# Mutating a minibinder against a streptococcal TetR/AcrR regulator

The target, a TetR/AcrR family transcriptional regulator from Streptococcus: MKVLSKKLVRKPVQKRSLDKINTILAVSKELFAKKNYFNVTTNEIAKEAGISIGTLYSYFSNKEEILSLILKDYNESFIVIFNQLNTSENLELFSSDYKGWIGKLIDNLISLEDKEFHAQIEMLSYSIPEVKEIQDQHNGKMKELTYQCLKHYVGNKEITNLKSISNVLFNFITSIVDEILYSSHSDEEITALRKTSLDCIALILENLLYS

The starting design, a 94-residue helical minibinder: MREEVRRRLREVIRRGASASDGADSESLGRAFAATREELARFAVRQTDEELRELFAELAEEFDAEAREQFDALWDNAEARRDELLERLERRRRR

This is the structural model for those sequences.
């Protein structure tokens, strides 16, 4: 107990460290997104962050550690959106206007996704086991949050395959976001795709209540 | 042990302050990581009061730039120490 409180007494030093860490992460994310990750060096990161290489290494052992923390922070931004939508106030809105809620979720996911960085992560997950593990854990968390939303929606109704249905819905929503972001569509085509996708999700949700 | 920790910290911080762009950067990164791990393992054997005393003594040895490196190394080593202590407690309960 006293060890943790003594650490907190040093907050001003830790605040300066957090500012440096956040600067390093932001600079690194931009470099990783714009360049081939394997060609980015820690010297380059230190230079762009305006710090010495010794200062960089006092925080991070290598660029792989930097990448992992950037990825965890990036993934957390999506978790934060789900948690904001899963407040008791927003769960009430989900029950009364689930199309609006899901539409808001899709729009938030689209606005948060960094296309260049996400493309790098997709590629790296095939070659870096730690990236794959981080993404697998993240997807597991997102599927669990989707399941909790769906449990709230169905209330006390017993549905045998609810977990499987929630996984299918999560994958469907993910595919919709990917189609909107990464395929060549006009603004009119995107609007139609979004509407059609919400209509399809609505049919699935209505079937859960009335079957 | 205390003098060995002091020596290792001085050496790695000196190397970090004198490093030129591009040269030996991966070797320097490994040296910082090794120092962090050694400090954490040393810290596992210390009481909280002994650690506070050691931090106060070592912090006075470093000027502004070196102090930033020291503070970062120490914070990371304390986090690693806490992780090691939690693992030891889990093994004792199994």
């Amino acid at each position: 107990m006293k060890v943790l409180s003594k650490k907190l007494v040093r907050k001003p030093v830790q605040k300066r460290s957090l500012d440096k860490i956040n600067t390093i992460l932001a600079v690194s994310k931009e470099l990783f997104a714009k360049k081939n990750y394997f060609n980015v060096t820690t010297n380059e990161i230190a230079k762009e962050a305006g710090i010495s290489i010794g200062t960089l290494y006092s925080y991070f052992s290598n660029k792989e550690e930097i990448l992992s923390l950037i990825l965890k922070d990036y993934n957390e931004s999506f978790i934060v959106i789900f948690n904001q939508l899963n407040t008791s106030e927003n769960l009430e809105l989900f029950s009364s206007d689930y199309k609006g809620w899901i539409g808001k979720l899709i729009d938030n996911l689209i606005s948060l996704e960094d296309k260049e960085f996400h493309a790098q992560i997709e590629m790296l997950s095939y070659s870096i086991p730690e990236v794959k593990e981080i993404q697998d854990q993240h997807n597991g968390k997102m599927k669990e949050l989707t399941y909790q939303c769906l449990k709230h929606y169905v209330g006390n109704k017993e549905i045998t395959n609810l977990k499987s249905i929630s996984n299918v819905l999560f994958n469907f929503i993910t595919s919709i976001v990917d189609e909107i972001l990464y395929s060549s569509h006009s603004d009119e085509e995107i609007t139609a795709l979004r509407k059609t996708s919400l209509d399809c999700i609505a049919l699935i949700l209505e079937n859960l209540l009335y079957s | 042990m205390r003098e060995e920790v002091r020596r290792r910290l001085r050496e790695v911080i000196r190397r970090g302050a004198s490093a030129s762009d591009g040269a030996d950067s991966e070797s320097l990164g490994r040296a910082f990581a090794a120092t962090r791990e050694e400090l954490a393992r040393f810290a596992v054997r210390q009481t909280d009061e002994e650690l506070r005393e050691l931090f106060a003594e070592l912090a006075e040895e470093f000027d502004a730039e070196a102090r930033e490196q020291f503070d970062a190394l120490w914070d990371n080593a304390e986090a690693r120490r806490d992780e090691l202590l939690e693992r030891l407690e889990r093994r004792r309960r199994r």

The binder's helices 2 and 4 meet the target's Gly54 to Ser61 stretch, and acidic residues on helix 4 pair with target Arg10, Arg16 and Lys20. All structures and binding changes here come from a computer model, and none is measured. Each design is built on and compared with the baseline, the best design so far.

## Both sides of the Gly54 to Ser61 stretch

Q: What does F32L/A33E/E68R do? Binder Phe32 packs against target Gly54, Tyr57 and Ser58, Ala33 grazes Ser61, and Glu68 forms a salt bridge with Lys20.

A: The design ranks far worse, with no reliable binding pose. Losing an aromatic ring and placing a positive charge beside a lysine are both plausible causes, but their effects cannot be separated.

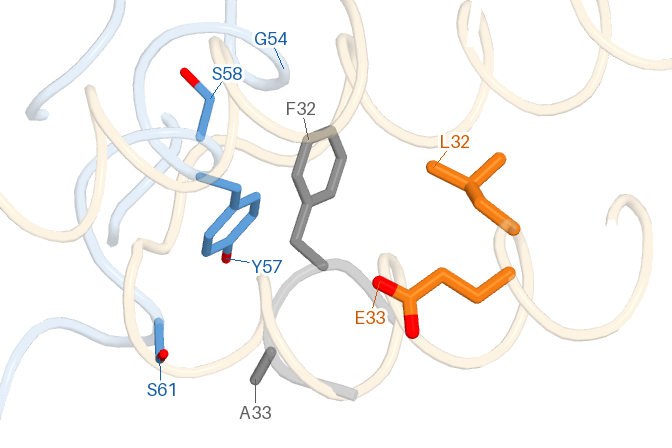
A33E and F32L overlaid on the baseline pose near target Gly54, Tyr57, Ser58 and Ser61, with old side chains gray, new ones orange and target residues blue. These views use one predicted model apiece and draw its polar contacts as dashes; the description keeps to bonds found in a majority of the models.

Q: How does F55V/L73F/D75E fare? Binder Phe55 rests on target Arg10, Asp75 pairs with the same arginine, and Leu73 brushes Ser58.

A: It is predicted to be strongly deleterious, and the binder's placement becomes uncertain. The mutations keep each residue's general character, so altered size or reach may be responsible.

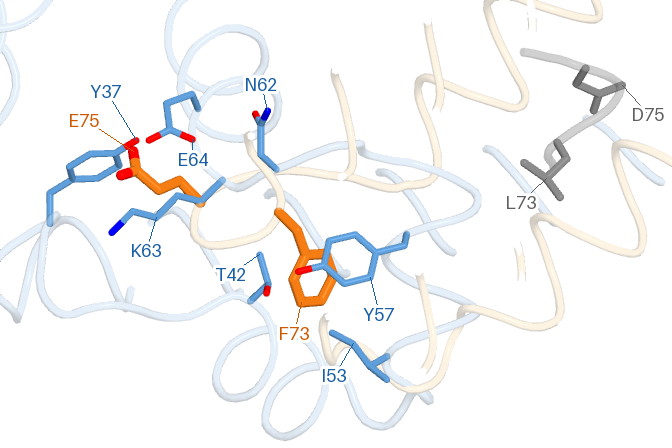
D75E and L73F overlaid on the baseline pose, with target residues including Tyr37, Ile53 and Tyr57.

Q: What about G22A/F32P/Q69E? Binder Gly22, in a loop, lightly touches target Asn43, while Phe32 and Gln69 both pack on Gly54 and Ser58, and Phe32 also on Tyr57.

A: The modelled interface deteriorates sharply, leaving no dependable pose. Proline may distort helix 2, and glutamate brings charge to an uncharged patch, though neither effect is isolated here.

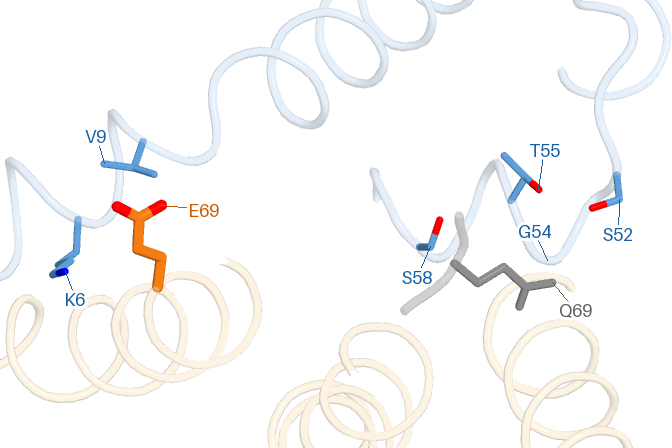
Q69E overlaid on the baseline pose near target Ser52, Gly54, Thr55 and Ser58.

Q: What follows from R36A/F55V/N76S? Binder Arg36 hydrogen-bonds to target Ser61, Phe55 lies against Arg10, and Asn76 bonds to the backbone of Ser58 and Tyr59.

A: This combination is expected to hurt badly, and no convincing complex emerges. Every replacement is smaller, so the side chains may fall short of their former partners.

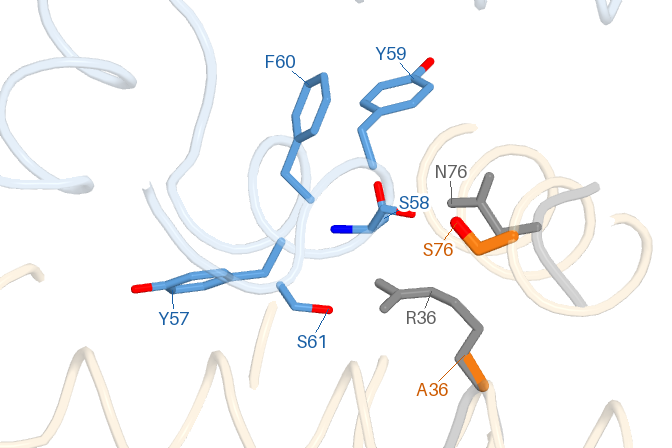
N76S and R36A overlaid on the baseline pose beside target Tyr57 through Ser61.

## Helix 2, facing Tyr57 and Ser61

Q: What does R36L do alone, at the binder arginine that bonds to target Ser61?

A: It ranks much worse, without a trustworthy pose. Leucine's side chain cannot form hydrogen bonds, which suggests that this position needs a polar tip.

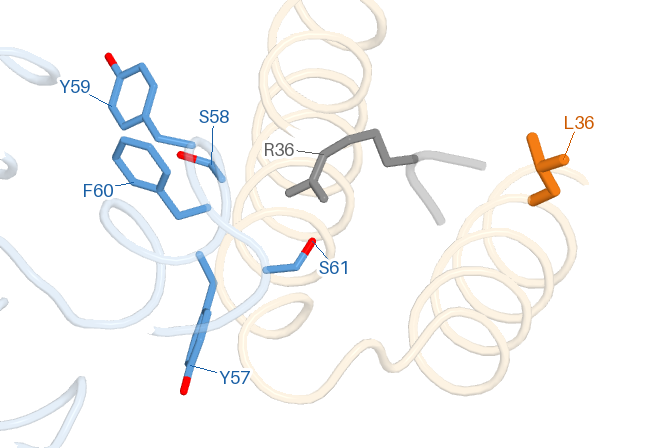
R36L overlaid on the baseline pose beside target Tyr57 through Ser61.

Q: How does F32L/D71S/W74Y compare? Binder Phe32 covers target Gly54, Tyr57 and Ser58, Asp71 touches Val13 and pairs with Arg16, and Trp74 skims Arg10.

A: The mutations are predicted to destabilize the complex severely, and its arrangement is unresolved. Reduced packing at position 32 and the loss of Asp71's charge could each contribute.

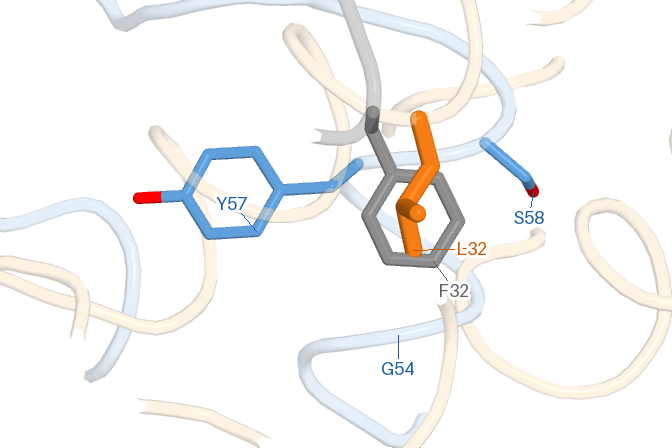
F32L overlaid on the baseline pose near target Gly54, Tyr57 and Ser58.

Q: What comes of L28R/F32I/E78D? Binder Leu28 and Phe32 both lean on target Tyr57, and Glu78 forms a salt bridge with Arg10.

A: The design ranks far below the baseline and has no credible pose. Changing both hydrophobic neighbours of Tyr57 may undo that patch, but no single mutation can be blamed.

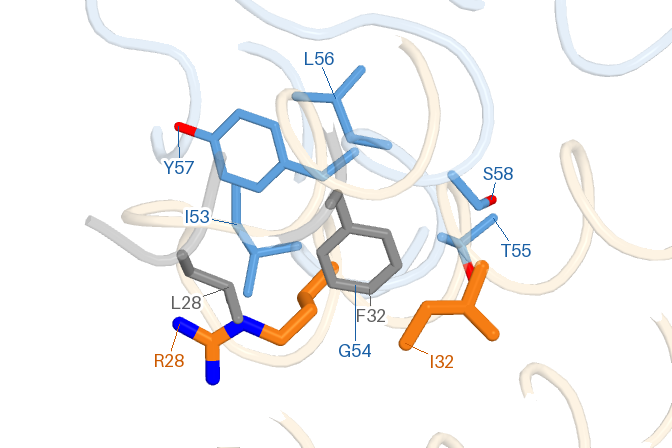
F32I and L28R overlaid on the baseline pose beside target Ile53 through Ser58.

Q: What about F32P by itself, replacing the binder ring that sits on target Gly54, Tyr57 and Ser58?

A: The predicted damage is large, and the binder finds no settled position. Proline removes the ring and a backbone hydrogen-bond donor within the helix, so either packing or helix shape could be at fault.

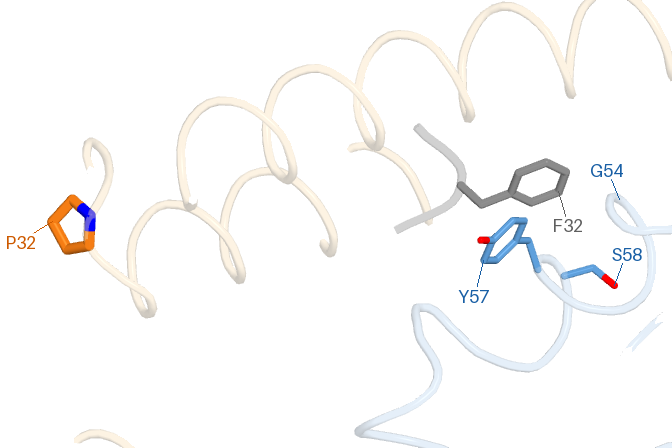
F32P overlaid on the baseline pose near target Gly54, Tyr57 and Ser58.

## Along helix 4

Q: What does E65K do, given that binder Glu65 makes only slight contact with target Ser52?

A: It is expected to hurt greatly, and the pose becomes unreliable. So light a contact does not explain this. One possibility is that an added positive charge suits this lysine- and arginine-rich surface poorly.

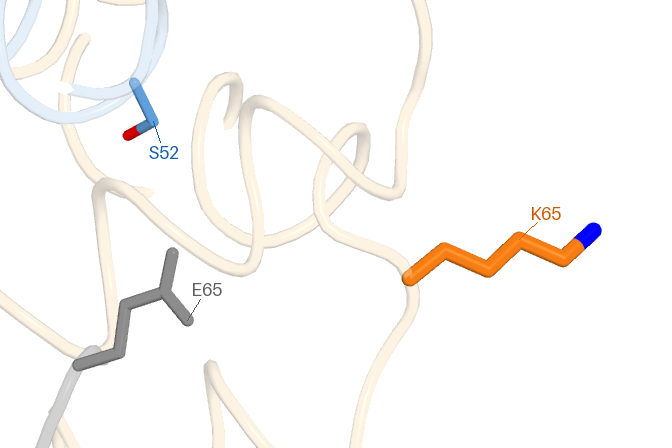
E65K overlaid on the baseline pose near target Ser52.

Q: What does A79V do, given that binder Ala79 makes only slight contact with target Lys7?

A: The modelled interface improves, and this design becomes the baseline. Val79 has no consistent target contact, so direct packing does not explain the gain. Contacts elsewhere differ in the new model: binder Glu65 and Gln69, for example, hydrogen-bond to target Thr55.

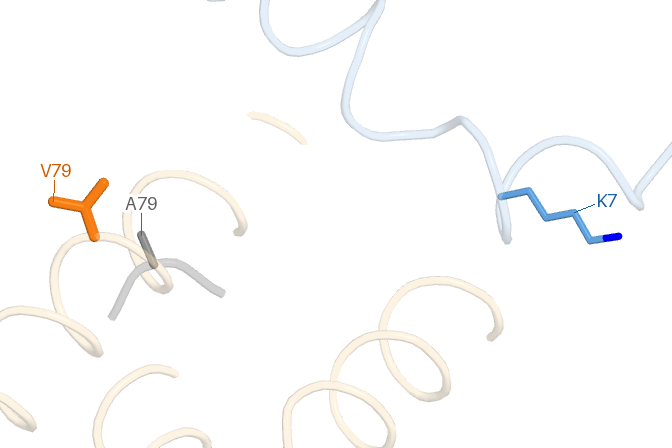
A79V near target Lys7.

Q: With Val79 in place, how does A33N/F55L/E68F fare? Binder Ala33 and Phe55 graze target Ser61 and Arg10 respectively, while Glu68 packs and pairs with Lys20 and hydrogen-bonds to Tyr59.

A: It ranks far worse, with no well-defined pose. Phenylalanine can supply neither Glu68's salt bridge nor its hydrogen bond, making E68F a reasonable but unproven suspect.

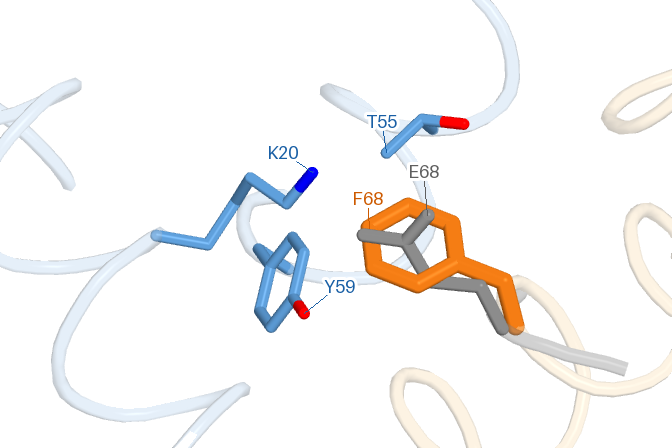
E68F overlaid on the baseline pose near target Lys20, Thr55 and Tyr59.

## The Asn43, Tyr57 and Ser61 flank

Q: What is the effect of S25R? In this baseline, binder Ser25 only brushes target Asn43 and Tyr57.

A: The modelled interface deteriorates greatly. Arg25 packs on Asn43, but binder Glu65 and Gln69 lose their hydrogen bonds to target Thr55, and Glu68 loses its bond to Tyr59. The bulky side chain may shift the binder enough to disturb helix 4.

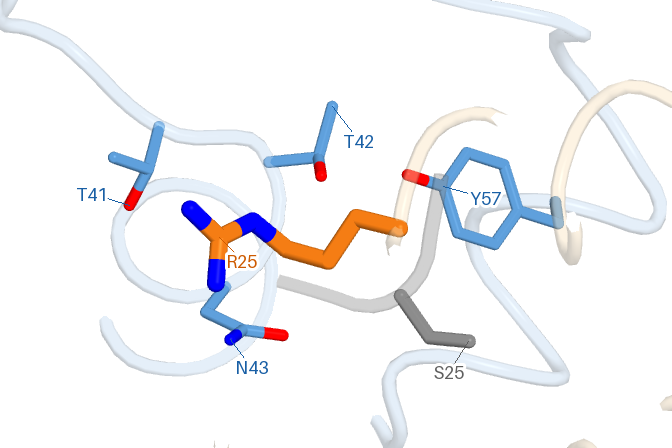
S25R near target Thr41, Thr42, Asn43 and Tyr57.

Q: And R36Q? Binder Arg36 now has a salt bridge with the target's Glu65 as well as its bond to Ser61.

A: The mutation is predicted to be neutral, and the baseline keeps arginine. Gln36 makes only faint contact with Ser61, so the arginine's specific bonds appear dispensable here. Polarity may be what separates glutamine from leucine, although R36L was made on a different baseline.

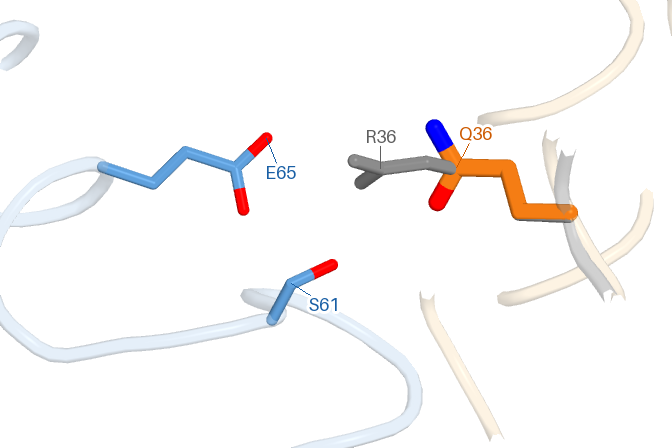
R36Q near target Ser61 and Glu65.

Q: What happens with L28I, where binder Leu28 packs on target Tyr57?

A: The design ranks worse. Ile28 merely grazes Ile53 and Tyr57, and binder Arg36 loses its salt bridge. New contacts from binder Ser25 to Ile53, Phe32 to Gly54 and Arg36 to the Tyr57 backbone do not compensate. Isoleucine branches closer to the backbone than leucine and probably fits the tyrosine less well.

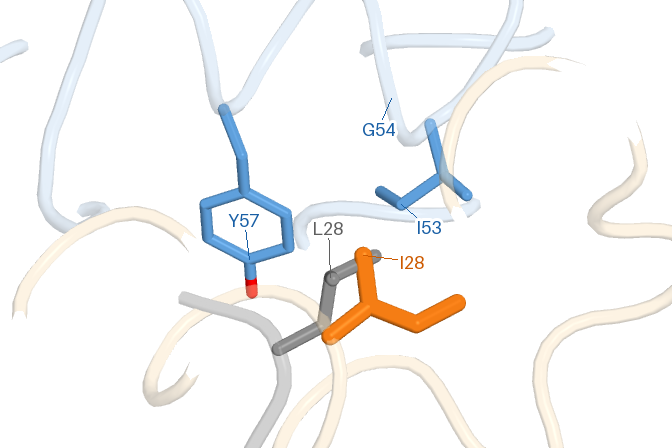
L28I near target Ile53, Gly54 and Tyr57.

## The target's N-terminal segment and the central patch

Q: What does D75L/N76M/E78D do? Binder Asp75 and Glu78 form salt bridges with target Arg10, and Asn76 bonds to the backbone of Ser58 and Tyr59.

A: The set is predicted to be beneficial and joins Val79 in the baseline. Leu75 packs on target Leu8, Lys11 and Val13, Met76 packs on Leu4 and Tyr59, and Asp78 pairs with Lys11. Binder Arg36 gains bonds to the Tyr57 and Ser58 backbone, and Leu73 gains a backbone-to-backbone bond with Ser58. Arg36's salt bridge and Glu68's bond to Tyr59 disappear.

Covering hydrophobic surface probably outweighs the lost polar contacts, but the credit belongs to the set. E78D also appeared in a design that ranked far worse, so its own effect is unknown.

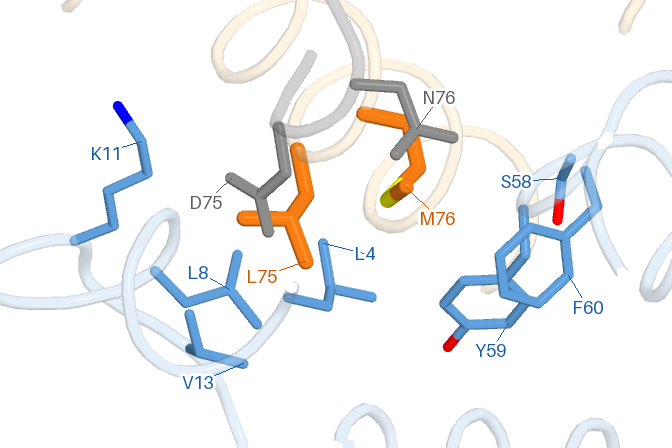
N76M and D75L among target Leu4, Leu8, Lys11, Val13 and Tyr59.

Q: How does F32I/A43G/F70L fare on this baseline? Binder Phe32 packs on target Tyr57 and Ser58, while binder Ala43 and Phe70 have no lasting target contact.

A: It is predicted to be highly deleterious, with no secure pose. Losing the ring at position 32 is again a candidate, but the other mutations could weaken the binder's own fold.

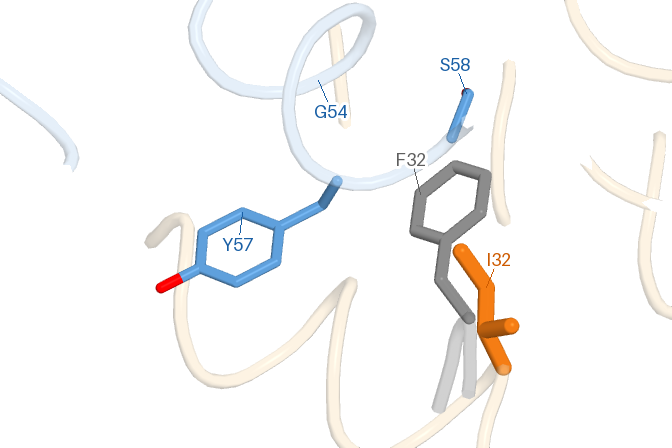
F32I overlaid on the baseline pose near target Gly54, Tyr57 and Ser58.

Q: What about A72G, where binder Ala72 packs against target Ser58 and Tyr59?

A: The design ranks about level with the baseline and is not adopted. Gly72 retains only light contact with both residues. Binder Phe32 gains packing on Gly54 and Glu68 on Thr55, while Gln69 trades its Thr55 bond and Ser58 packing for a bond to Ser52, and Leu75 leaves Lys11. These shifts may offset the missing methyl group.

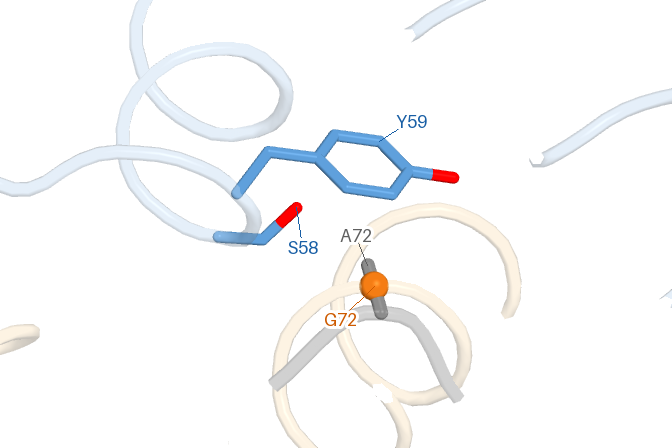
A72G near target Ser58 and Tyr59.

## The interface as a whole

The best design carries D75L/N76M/E78D/A79V and ranks far better than the start, with a confidently predicted interface.

Its sequence: MREEVRRRLREVIRRGASASDGADSESLGRAFAATREELARFAVRQTDEELRELFAELAEEFDAEAREQFDALWLMADVRRDELLERLERRRRR

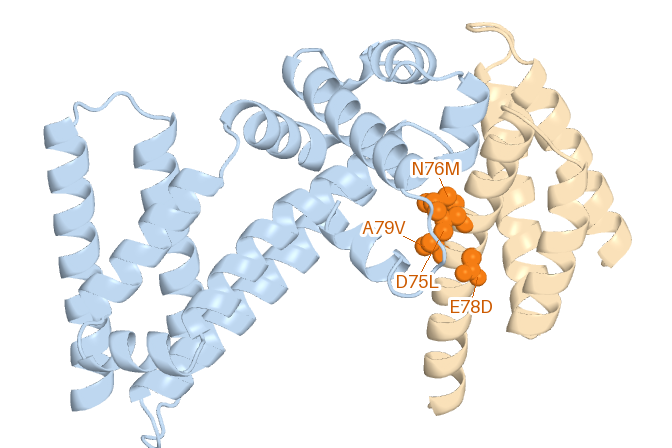
The final complex, with the target pale blue, the binder pale orange and the side chains that differ from the start as orange spheres.

At the centre, the predictions favor binder Leu28 and Phe32 against target Tyr57. Even isoleucine at 28 is expected to hurt. Every design replacing Phe32 ranks far worse, although only proline is tried alone. Position 36 appears to need a polar residue, arginine or glutamine, near target Ser61, and position 72 accepts alanine or glycine.

Along helix 4, the favored design keeps Glu65 and Gln69 bonded to target Thr55, and Glu68 paired with Lys20. Further on, hydrophobic Leu75 and Met76 cover target Leu4, Leu8, Val13 and Tyr59, and Val79 now packs on Lys7 and Lys11. Binder Asp78 and Asp82 pair with Lys11, and Glu83 with Lys7.

The predictions argue against arginine at binder position 25, proline at 32, leucine at 36 and lysine at 65. They favor close hydrophobic packing on Tyr57 and the target's N-terminal segment, bordered by acidic side chains that meet its lysines.